# Shaping a helical minibinder against a Duganella DUF6968 protein

Our target was a DUF6968 domain-containing protein from Duganella. The site ran along one of its helices and spread onto neighbouring strands and the N-terminal loop.

Target sequence: MVAKLEYKKNMMKIDNPTVIATHDFIWYKNDGTTVPMQIMIGAPYRQDTDWACPCAIFGFEGRYADIMGISSIQALSLAISLVKERLRWMIETGEVLDLSQDGKHIGAEFIESLFGGR

We began with this 89-residue minibinder: SEEERIRELERAMKELAKEVRRLERRVERMAEAIASGEAEGEAAERRLRELEEELFEVSIELFDVKMERKHLVARVTLREAMRRRLGGQ

Here is the predicted structure of the unmutated complex.
Amino acid sequence: MVAKLEYKKNMMKIDNPTVIATHDFIWYKNDGTTVPMQIMIGAPYRQDTDWACPCAIFGFEGRYADIMGISSIQALSLAISLVKERLRWMIETGEVLDLSQDGKHIGAEFIESLFGGR
Amino acid sequence: SEEERIRELERAMKELAKEVRRLERRVERMAEAIASGEAEGEAAERRLRELEEELFEVSIELFDVKMERKHLVARVTLREAMRRRLGGQ
């Protein structure tokens, strides 16, 4: 079923994006290993008549295809939203994240706070 | 067209959601069978891990399709709003 669905992400990933924001985490995998993880937002850039914004979760899925928007603001906002939602998804599905190896796990409330919510 | 792509993504979301639910039920049934002793041994545990891995992969795919649809809708919406202000009456 899944293999028969023909949808493809845009494969655009600009080389050496200008990094504008990052945040580090530690991911405690179920197999007992720990993985340094870093979210990254890059500077939006002009792509034809639209804009594109690099983003990544290194240690998890790595670089995503650059996020398209009609304006630089929209591209940036959508890229930030993708990274935020992916982190929330990790927490909601039971993945264990930490800021340091103190064993103080972070939850959805920390993710909201990190991205400027309550 | 963008509208056709949105409908394509919506169909993919529906199919992936059905697969997620199917896999969730299979994981639940296997976990219950192991807990109750109806299934036991390394083969049963391996089968549960295989189902859980498949569920994880399909769940990621569903999330990706949802995000692509959301982003495309956002672009169409803003393009329409700008067209009305710049090229409208």
């Amino acid at each position: 079923m899944v293999a028969k669905l023909e949808y493809k992400k845009n494969m655009m990933k600009i080389d050496n994006p200008t990094v504008i924001a990052t945040h580090d985490f530690i991911w405690y995998k179920n197999d007992g290993t720990t993985v340094p993880m870093q979210i990254m937002i890059g500077a939006p850039y002009r792509q034809d008549t639209d804009w594109a914004c690099p983003c990544a979760i290194f240690g998890f899925e790595g670089r995503y295809a650059d996020i398209m928007g009609i304006s630089s603001i929209q591209a940036l906002s959508l890229a930030i939203s993708l990274v935020k939602e992916r982190l929330r998804w990790m927490i909601e599905t039971g993945e264990v994240l930490d800021l340091s190896q103190d064993g103080k796990h972070i939850g959805a409330e920390f993710i909201e706070s990190l991205f400027g919510g309550r | 067209s963008e509208e056709e792509r949105i409908r394509e993504l919506e169909r993919a979301m529906k199919e992936l959601a059905k697969e997620v639910r199917r896999l969730e039920r299979r994981v639940e049934r296997m976990a219950e069978a192991i807990a109750s002793g109806e299934a036991e041994g390394e083969a049963a545990e391996r089968r549960l891990r295989e189902l859980e891995e498949e569920l994880f992969e399909v769940s990621i795919e569903l999330f990706d399709v949802k995000m692509e649809r959301k982003h495309l809708v956002a672009r169409v919406t803003l393009r329409e709003a700008m067209r009305r202000r710049l090229g409208g009456q």

Every structure and binding outcome here came from prediction, and none was measured.

In the starting model, the binder's second helix made most of the contacts. Its F56, I60 and F63 gathered around target W89, its D64 paired with target R86, and its later turns lay against target L82, L78 and I70. The first helix rested on the target's N-terminal loop.

## F63H

The first mutant, F63H, was superior to the starting design by the score. Phenylalanine had rested against target E85, R86 and W89. Histidine kept those contacts and added a hydrogen bond to R86, suggesting that a polar ring suited this partly charged patch. We carried H63 forward.

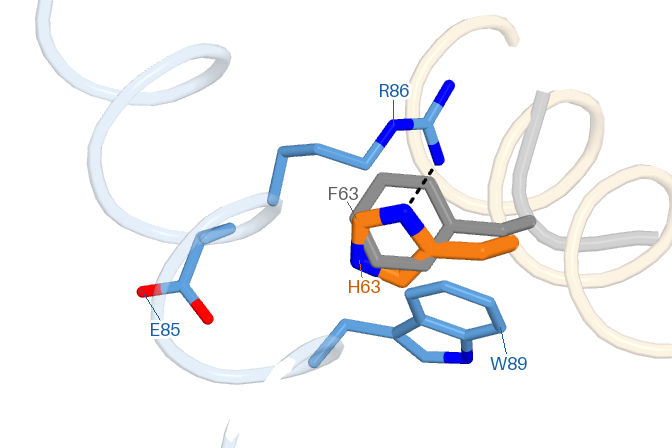
F63H beside target E85, R86 and W89, with the old side chain gray, the new one orange and the target's residues blue. Only one of the repeated predictions is pictured each time, with dashes for its possible hydrogen bonds; some don't hold up in repeat predictions, and the text doesn't count them.

## I60Y

With I60Y, the modelled interaction got much weaker. Isoleucine had touched target F60, R86 and W89, and tyrosine traded F60 for target E61, to which it hydrogen-bonded. The large ring may have fitted too awkwardly for that bond to compensate.

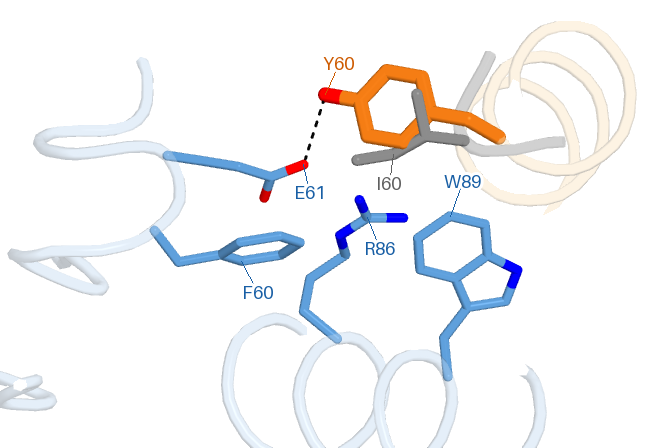
I60Y among target F60, E61, R86 and W89.

## I60L and H71N

Together, I60L and H71N were expected to help. Leucine stayed against target R86 and W89 while shifting from target F60 to E61. Asparagine still met target L78, but gave up histidine's bond to that residue's backbone and its contact with target I67. Binder R75 also gained a salt bridge to target D50. Either change could have been responsible, and both joined the best design so far.

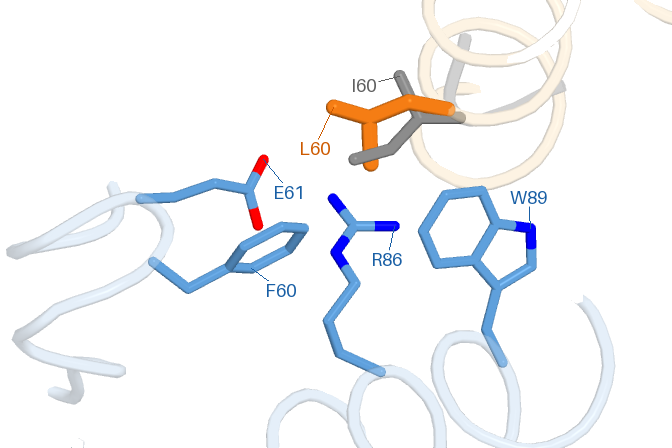
I60L with target F60, E61, R86 and W89.

## D64Y

The D64Y mutant was far inferior by the score. Aspartate had formed a salt bridge with target R86, despite lying near the negative charge of target E61. Tyrosine instead leaned on target A65 and bonded to its backbone, while binder K70 lost its hydrogen bond to target S81. The salt bridge was probably worth more than relief from the repulsion.

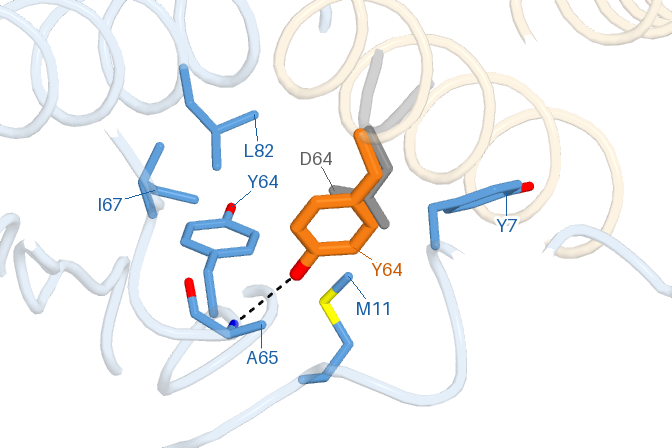
D64Y near target Y7, A65, I67 and L82, with the old binder laid onto the new pose.

## E15H, L60F, V65I and E68S

Combining E15H, L60F, V65I and E68S was expected to hurt badly. Binder positions 15 and 65 had no lasting contact before or after, and position 68 only grazed target Y7. The new phenylalanine reached target F60, while binder F56 lost touch with target F60 and E95. As with tyrosine, an aromatic ring at position 60 may have disturbed its neighbours, though the other changes could have contributed.

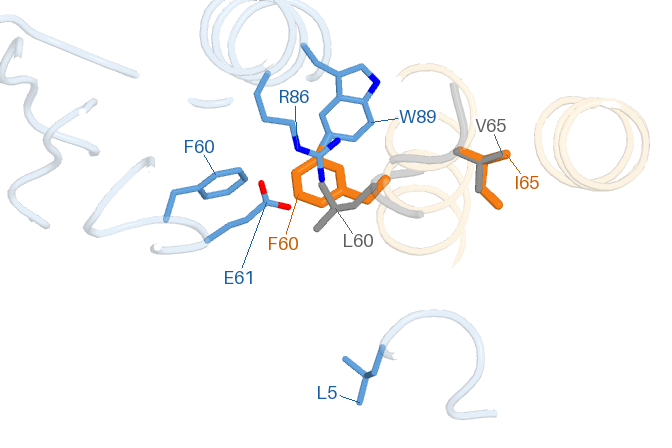
L60F and V65I with target L5, F60, E61, R86 and W89.

## H63E and A74Q

H63E with A74Q left the modelled interaction much weaker. Glutamate held on to target W89 but lost histidine's contacts with E85 and R86, hydrogen bond included. Glutamine preserved alanine's contacts with target Q74 and L78, although binder K70 let go of target S81. Placing an acid near target E85 was a plausible cost, as was the added bulk at binder position 74.

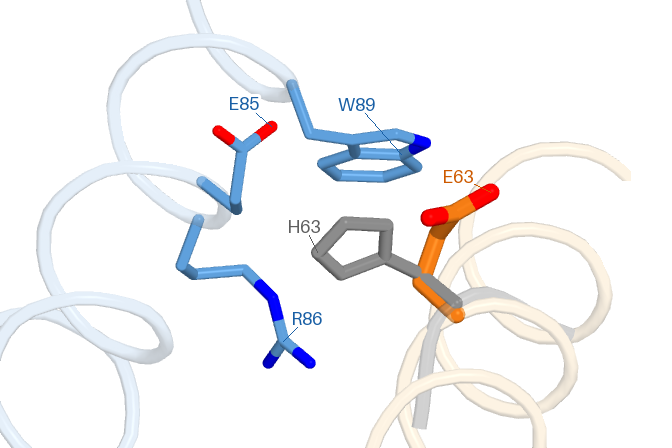
H63E beside target E85, R86 and W89.

## R5M, D64I, A74V and R75Q

The mutant carrying R5M, D64I, A74V and R75Q was far inferior by the score. It could not be placed reliably on the target, so only the old contacts offered clues. Binder D64 and R75 had formed salt bridges with target R86 and D50, which neutral replacements could not reproduce. Binder R5 had touched target Y7, and A74 had sat against target L78.

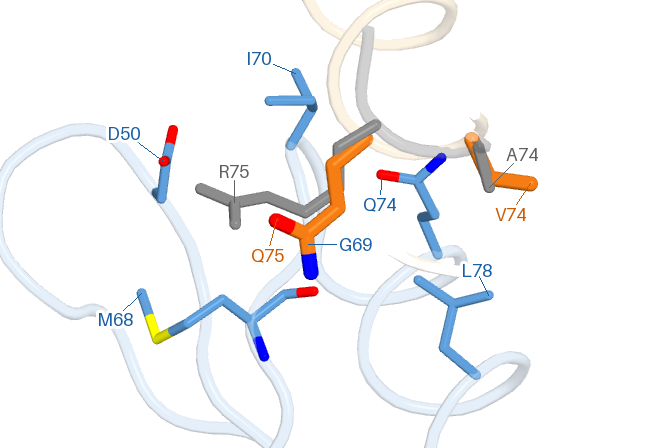
R75Q and A74V laid onto the earlier design's pose, near target D50, I70, Q74 and L78.

## L9Y, S59I, N71Q and A74M

L9Y, S59I, N71Q and A74M were together expected to hurt greatly. No dependable binding arrangement emerged. Previously, binder L9 had met target Y7, S59 had brushed target W89, and N71 and A74 had shared target L78. Every replacement was larger, so crowding was a reasonable guess.

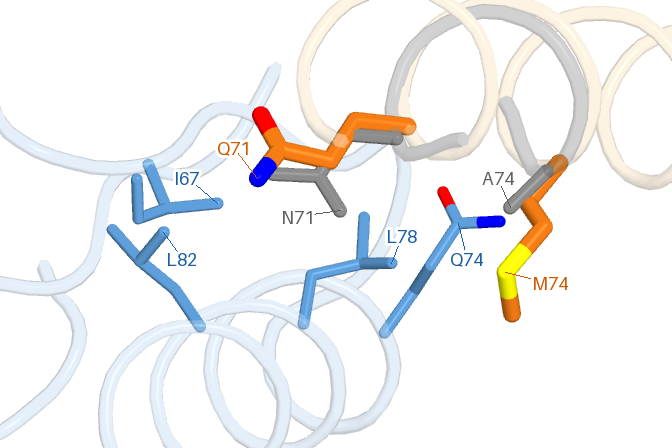
A74M and N71Q with target I67, Q74, L78 and L82.

## R5Q, E61Q, L78A and R79Q

By the score, the combination of R5Q, E61Q, L78A and R79Q was greatly inferior. Its position on the target was uncertain. Binder L78 and R79 had both covered target I70, while binder R5 had met target Y7 and binder E61 had skimmed target L5. Shorter side chains may have removed support at both ends of the interface.

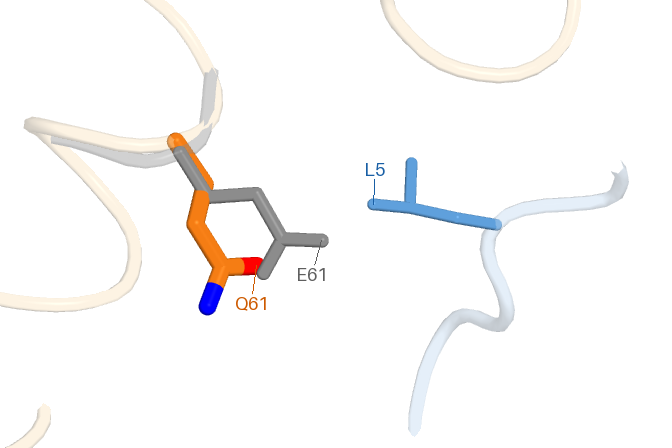
Binder E61Q near target L5, with the mutant laid onto the earlier design's pose.

## A12L, E45R, E68D and M82V

With A12L, E45R, E68D and M82V, the modelled interaction stayed about the same. The new leucine reached target Y7, the aspartate hydrogen-bonded to it, and binder D64 gained a salt bridge to target K9. Valine lost methionine's faint contact with target I70, and binder position 45 stayed out of the interface. The extra contacts brought no clear benefit, and these changes were not kept.

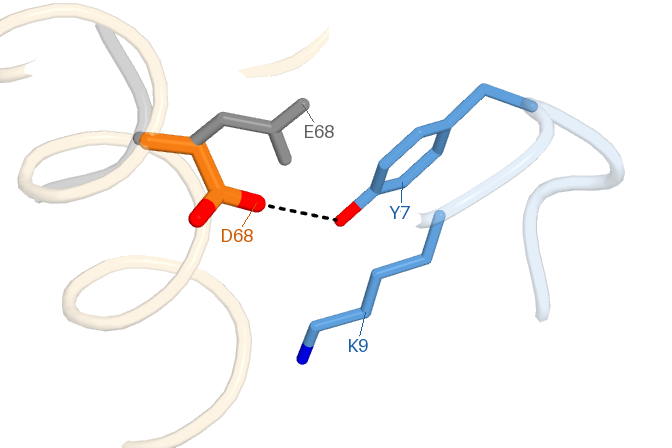
E68D beside target Y7 and K9.

## F56W, L60A, D64A and A74G

F56W, L60A, D64A and A74G made the modelled interaction far weaker. Tryptophan gained a hydrogen bond to target T93 but left target W89. Binder A60 still touched W89 and bonded to target R86 through its own backbone, but A64 could not keep the R86 salt bridge. Glycine lost alanine's contact with target L78. The trimmed side chains probably cost more than the new bonds returned.

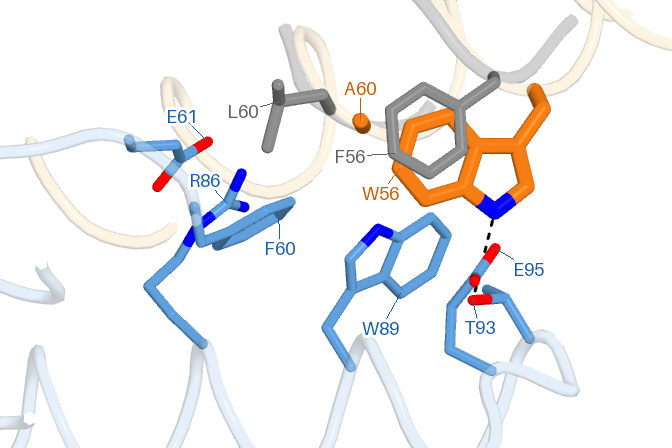
F56W and L60A among target F60, R86, W89, T93 and E95.

## R5A, R11M, F56K and L78S

The mutant with R5A, R11M, F56K and L78S was superior by the score. Phenylalanine had lain against target F60, W89 and E95. Lysine kept W89 and E95, formed a salt bridge with the latter, and hydrogen-bonded to the side chain and backbone of target T93. Its long carbon chain and charged tip seemed well matched to an aromatic surface with an acidic edge.

Serine retained leucine's contact with target I70 and added a hydrogen bond to target Q74. Binder A5 still touched target Y7, and M11 had no regular partner. Elsewhere, binder S59 gained a hydrogen bond to target W89, while R75 lost its bridge to target D50. The credit could not be divided, and all four changes entered the best design so far.

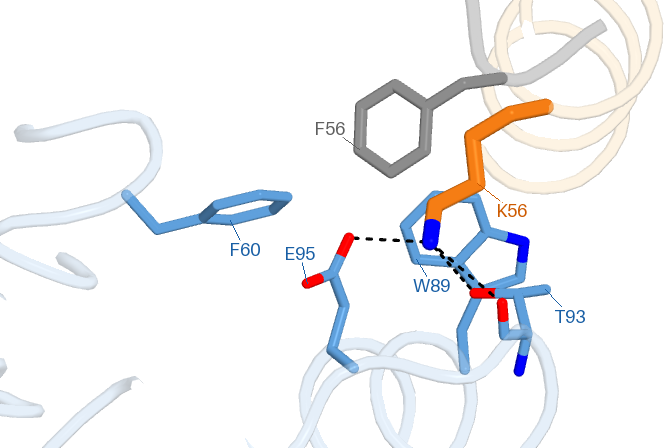
F56K with target F60, W89, T93 and E95.

## V58A and M82V

V58A with M82V was expected neither to help nor to hurt. Binder position 58 had no persistent contact in either form, and valine only grazed target I70, where methionine had rested. That contact apparently mattered little, and neither change was kept.

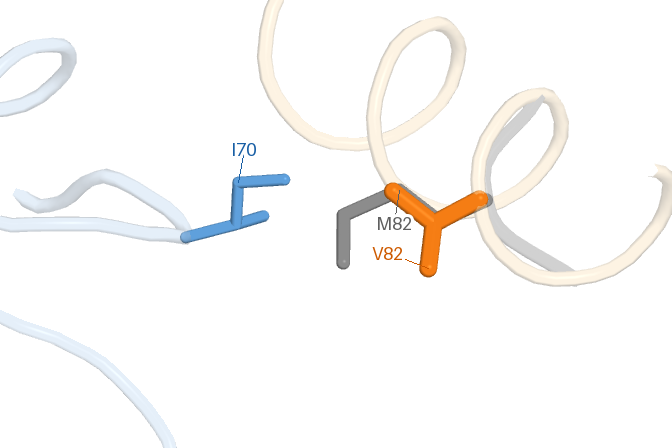
M82V beside target I70.

## V58M

V58M alone was roughly level with the best design so far by the score. Methionine, like valine, found no stable partner on the target, which again suggested a tolerant position. Valine stayed.

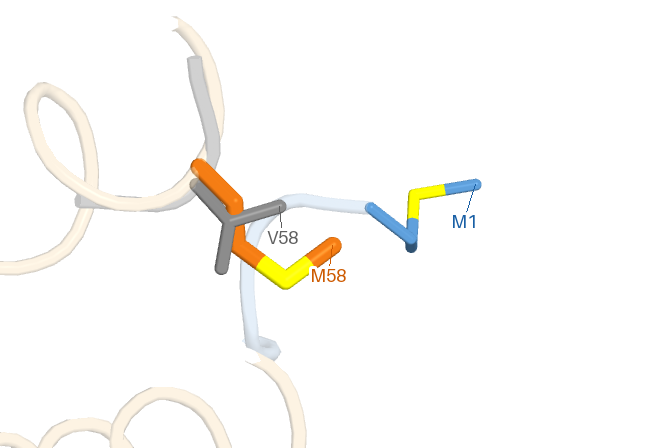
V58M shown with target M1.

## L60M and H63F

The modelled interaction got much weaker with L60M and H63F. Phenylalanine still lay against target E85, R86 and W89, but lacked histidine's hydrogen bonds to R86 and the E85 backbone. Methionine added a contact with target E61, while binder K56 lost its hold on target T93. This agreed with the earlier preference for histidine, though methionine may have shared the blame.

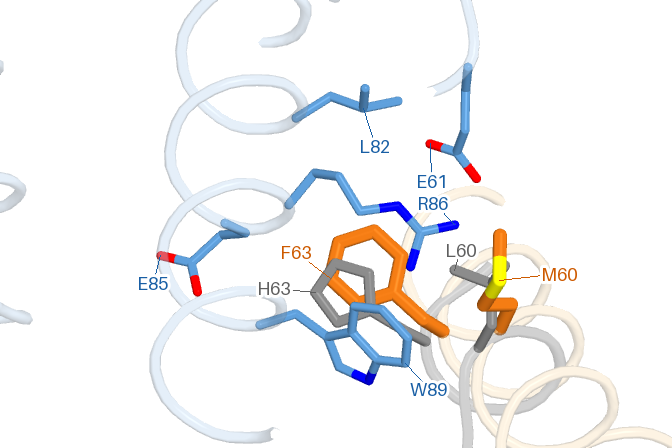
H63F and L60M among target E61, L82, E85, R86 and W89.

## K56R

K56R was expected to hurt. Arginine preserved the hydrogen bonds to target T93 and the salt bridge to target E95, but lost lysine's contact with target W89. Charge alone therefore seemed insufficient, and the way the side chain lay against the tryptophan probably mattered too.

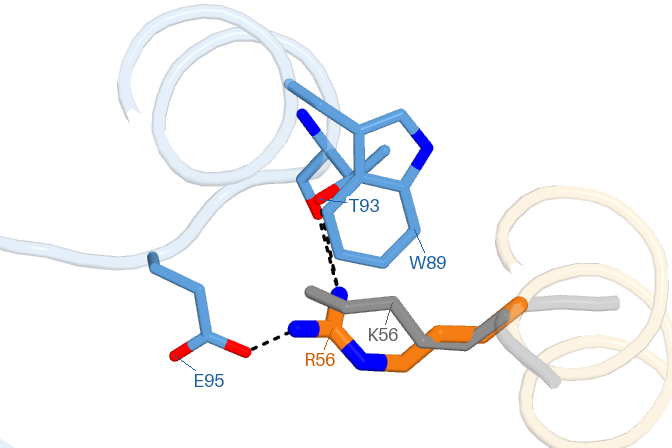
K56R beside target W89, T93 and E95.

## A5Y, A12K, L16I and K56M

A5Y, A12K, L16I and K56M gave a mutant that was inferior by the score. Methionine kept target W89 but lost lysine's polar links to T93 and E95, roughly the reverse of arginine's trade. Tyrosine still met target Y7, while binder positions 12 and 16 lost their light contacts with the target's N-terminus. Hydrogen bonds from binder E8, S59 and H63 also disappeared, so position 56 may have been only part of the explanation.

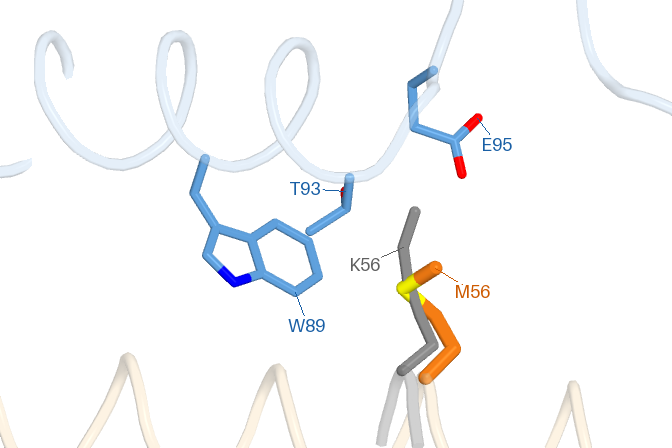
K56M with target W89, T93 and E95.

## E8D and L72N

E8D and L72N left the modelled interaction essentially unchanged. The shorter aspartate lost glutamate's hydrogen bonds to the backbone of target E6 and Y7, and asparagine lost leucine's slight touch on Y7. Binder R75 gained a bond to the backbone of target M68. The losses were presumably minor or offset, and neither change was kept.

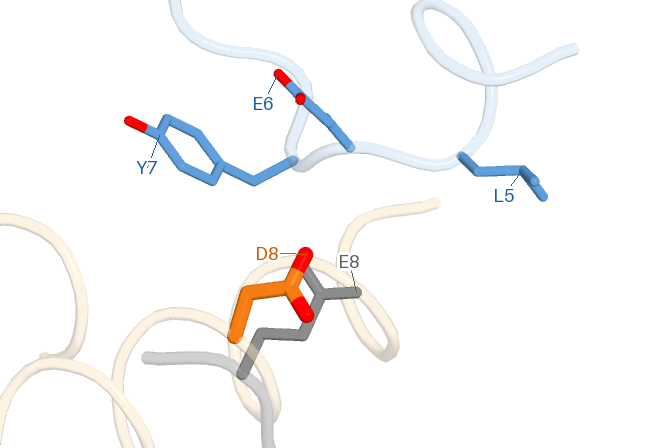
E8D near target L5, E6 and Y7.

## The resulting design

The best design overall carried R5A, R11M, F56K, I60L, F63H, H71N and L78S. It was far superior to the start by the score, and its interface was predicted with confidence.

Final sequence: SEEEAIRELEMAMKELAKEVRRLERRVERMAEAIASGEAEGEAAERRLRELEEELKEVSLELHDVKMERKNLVARVTSREAMRRRLGGQ

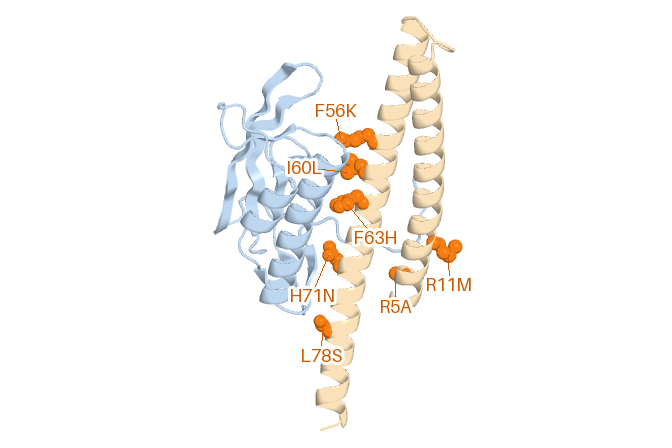
The whole final complex, with the target pale blue, the binder pale orange and the side chains that differ from the start as orange spheres.

## What this target wanted from a binder

The predictions favored a helix that combined close packing with polar contacts around target R86 and W89. Single changes gave the clearest evidence: histidine was preferred to phenylalanine at binder position 63, lysine to arginine at 56, and aspartate to tyrosine at 64. The likely needs were a ring able to hydrogen-bond at 63, a positive side chain spanning target W89, T93 and E95 at 56, and an acid facing target R86 at 64. Between them, position 60 did best with a medium-sized, branched aliphatic residue such as leucine.

Farther along, the favored design placed compact N71 and A74 against target L78, with binder R75, S78 and R79 around target I70. These preferences were less certain, because those positions only changed in groups. Binder positions 8, 58, 72 and 82 tolerated the replacements tried.

The predictions argued against aromatic rings at binder position 60, an acid at 63 and loss of the acid at 64. More tentatively, they discouraged replacing A74 or the arginines at 75 and 79, since every mutant that did so was far inferior by the score.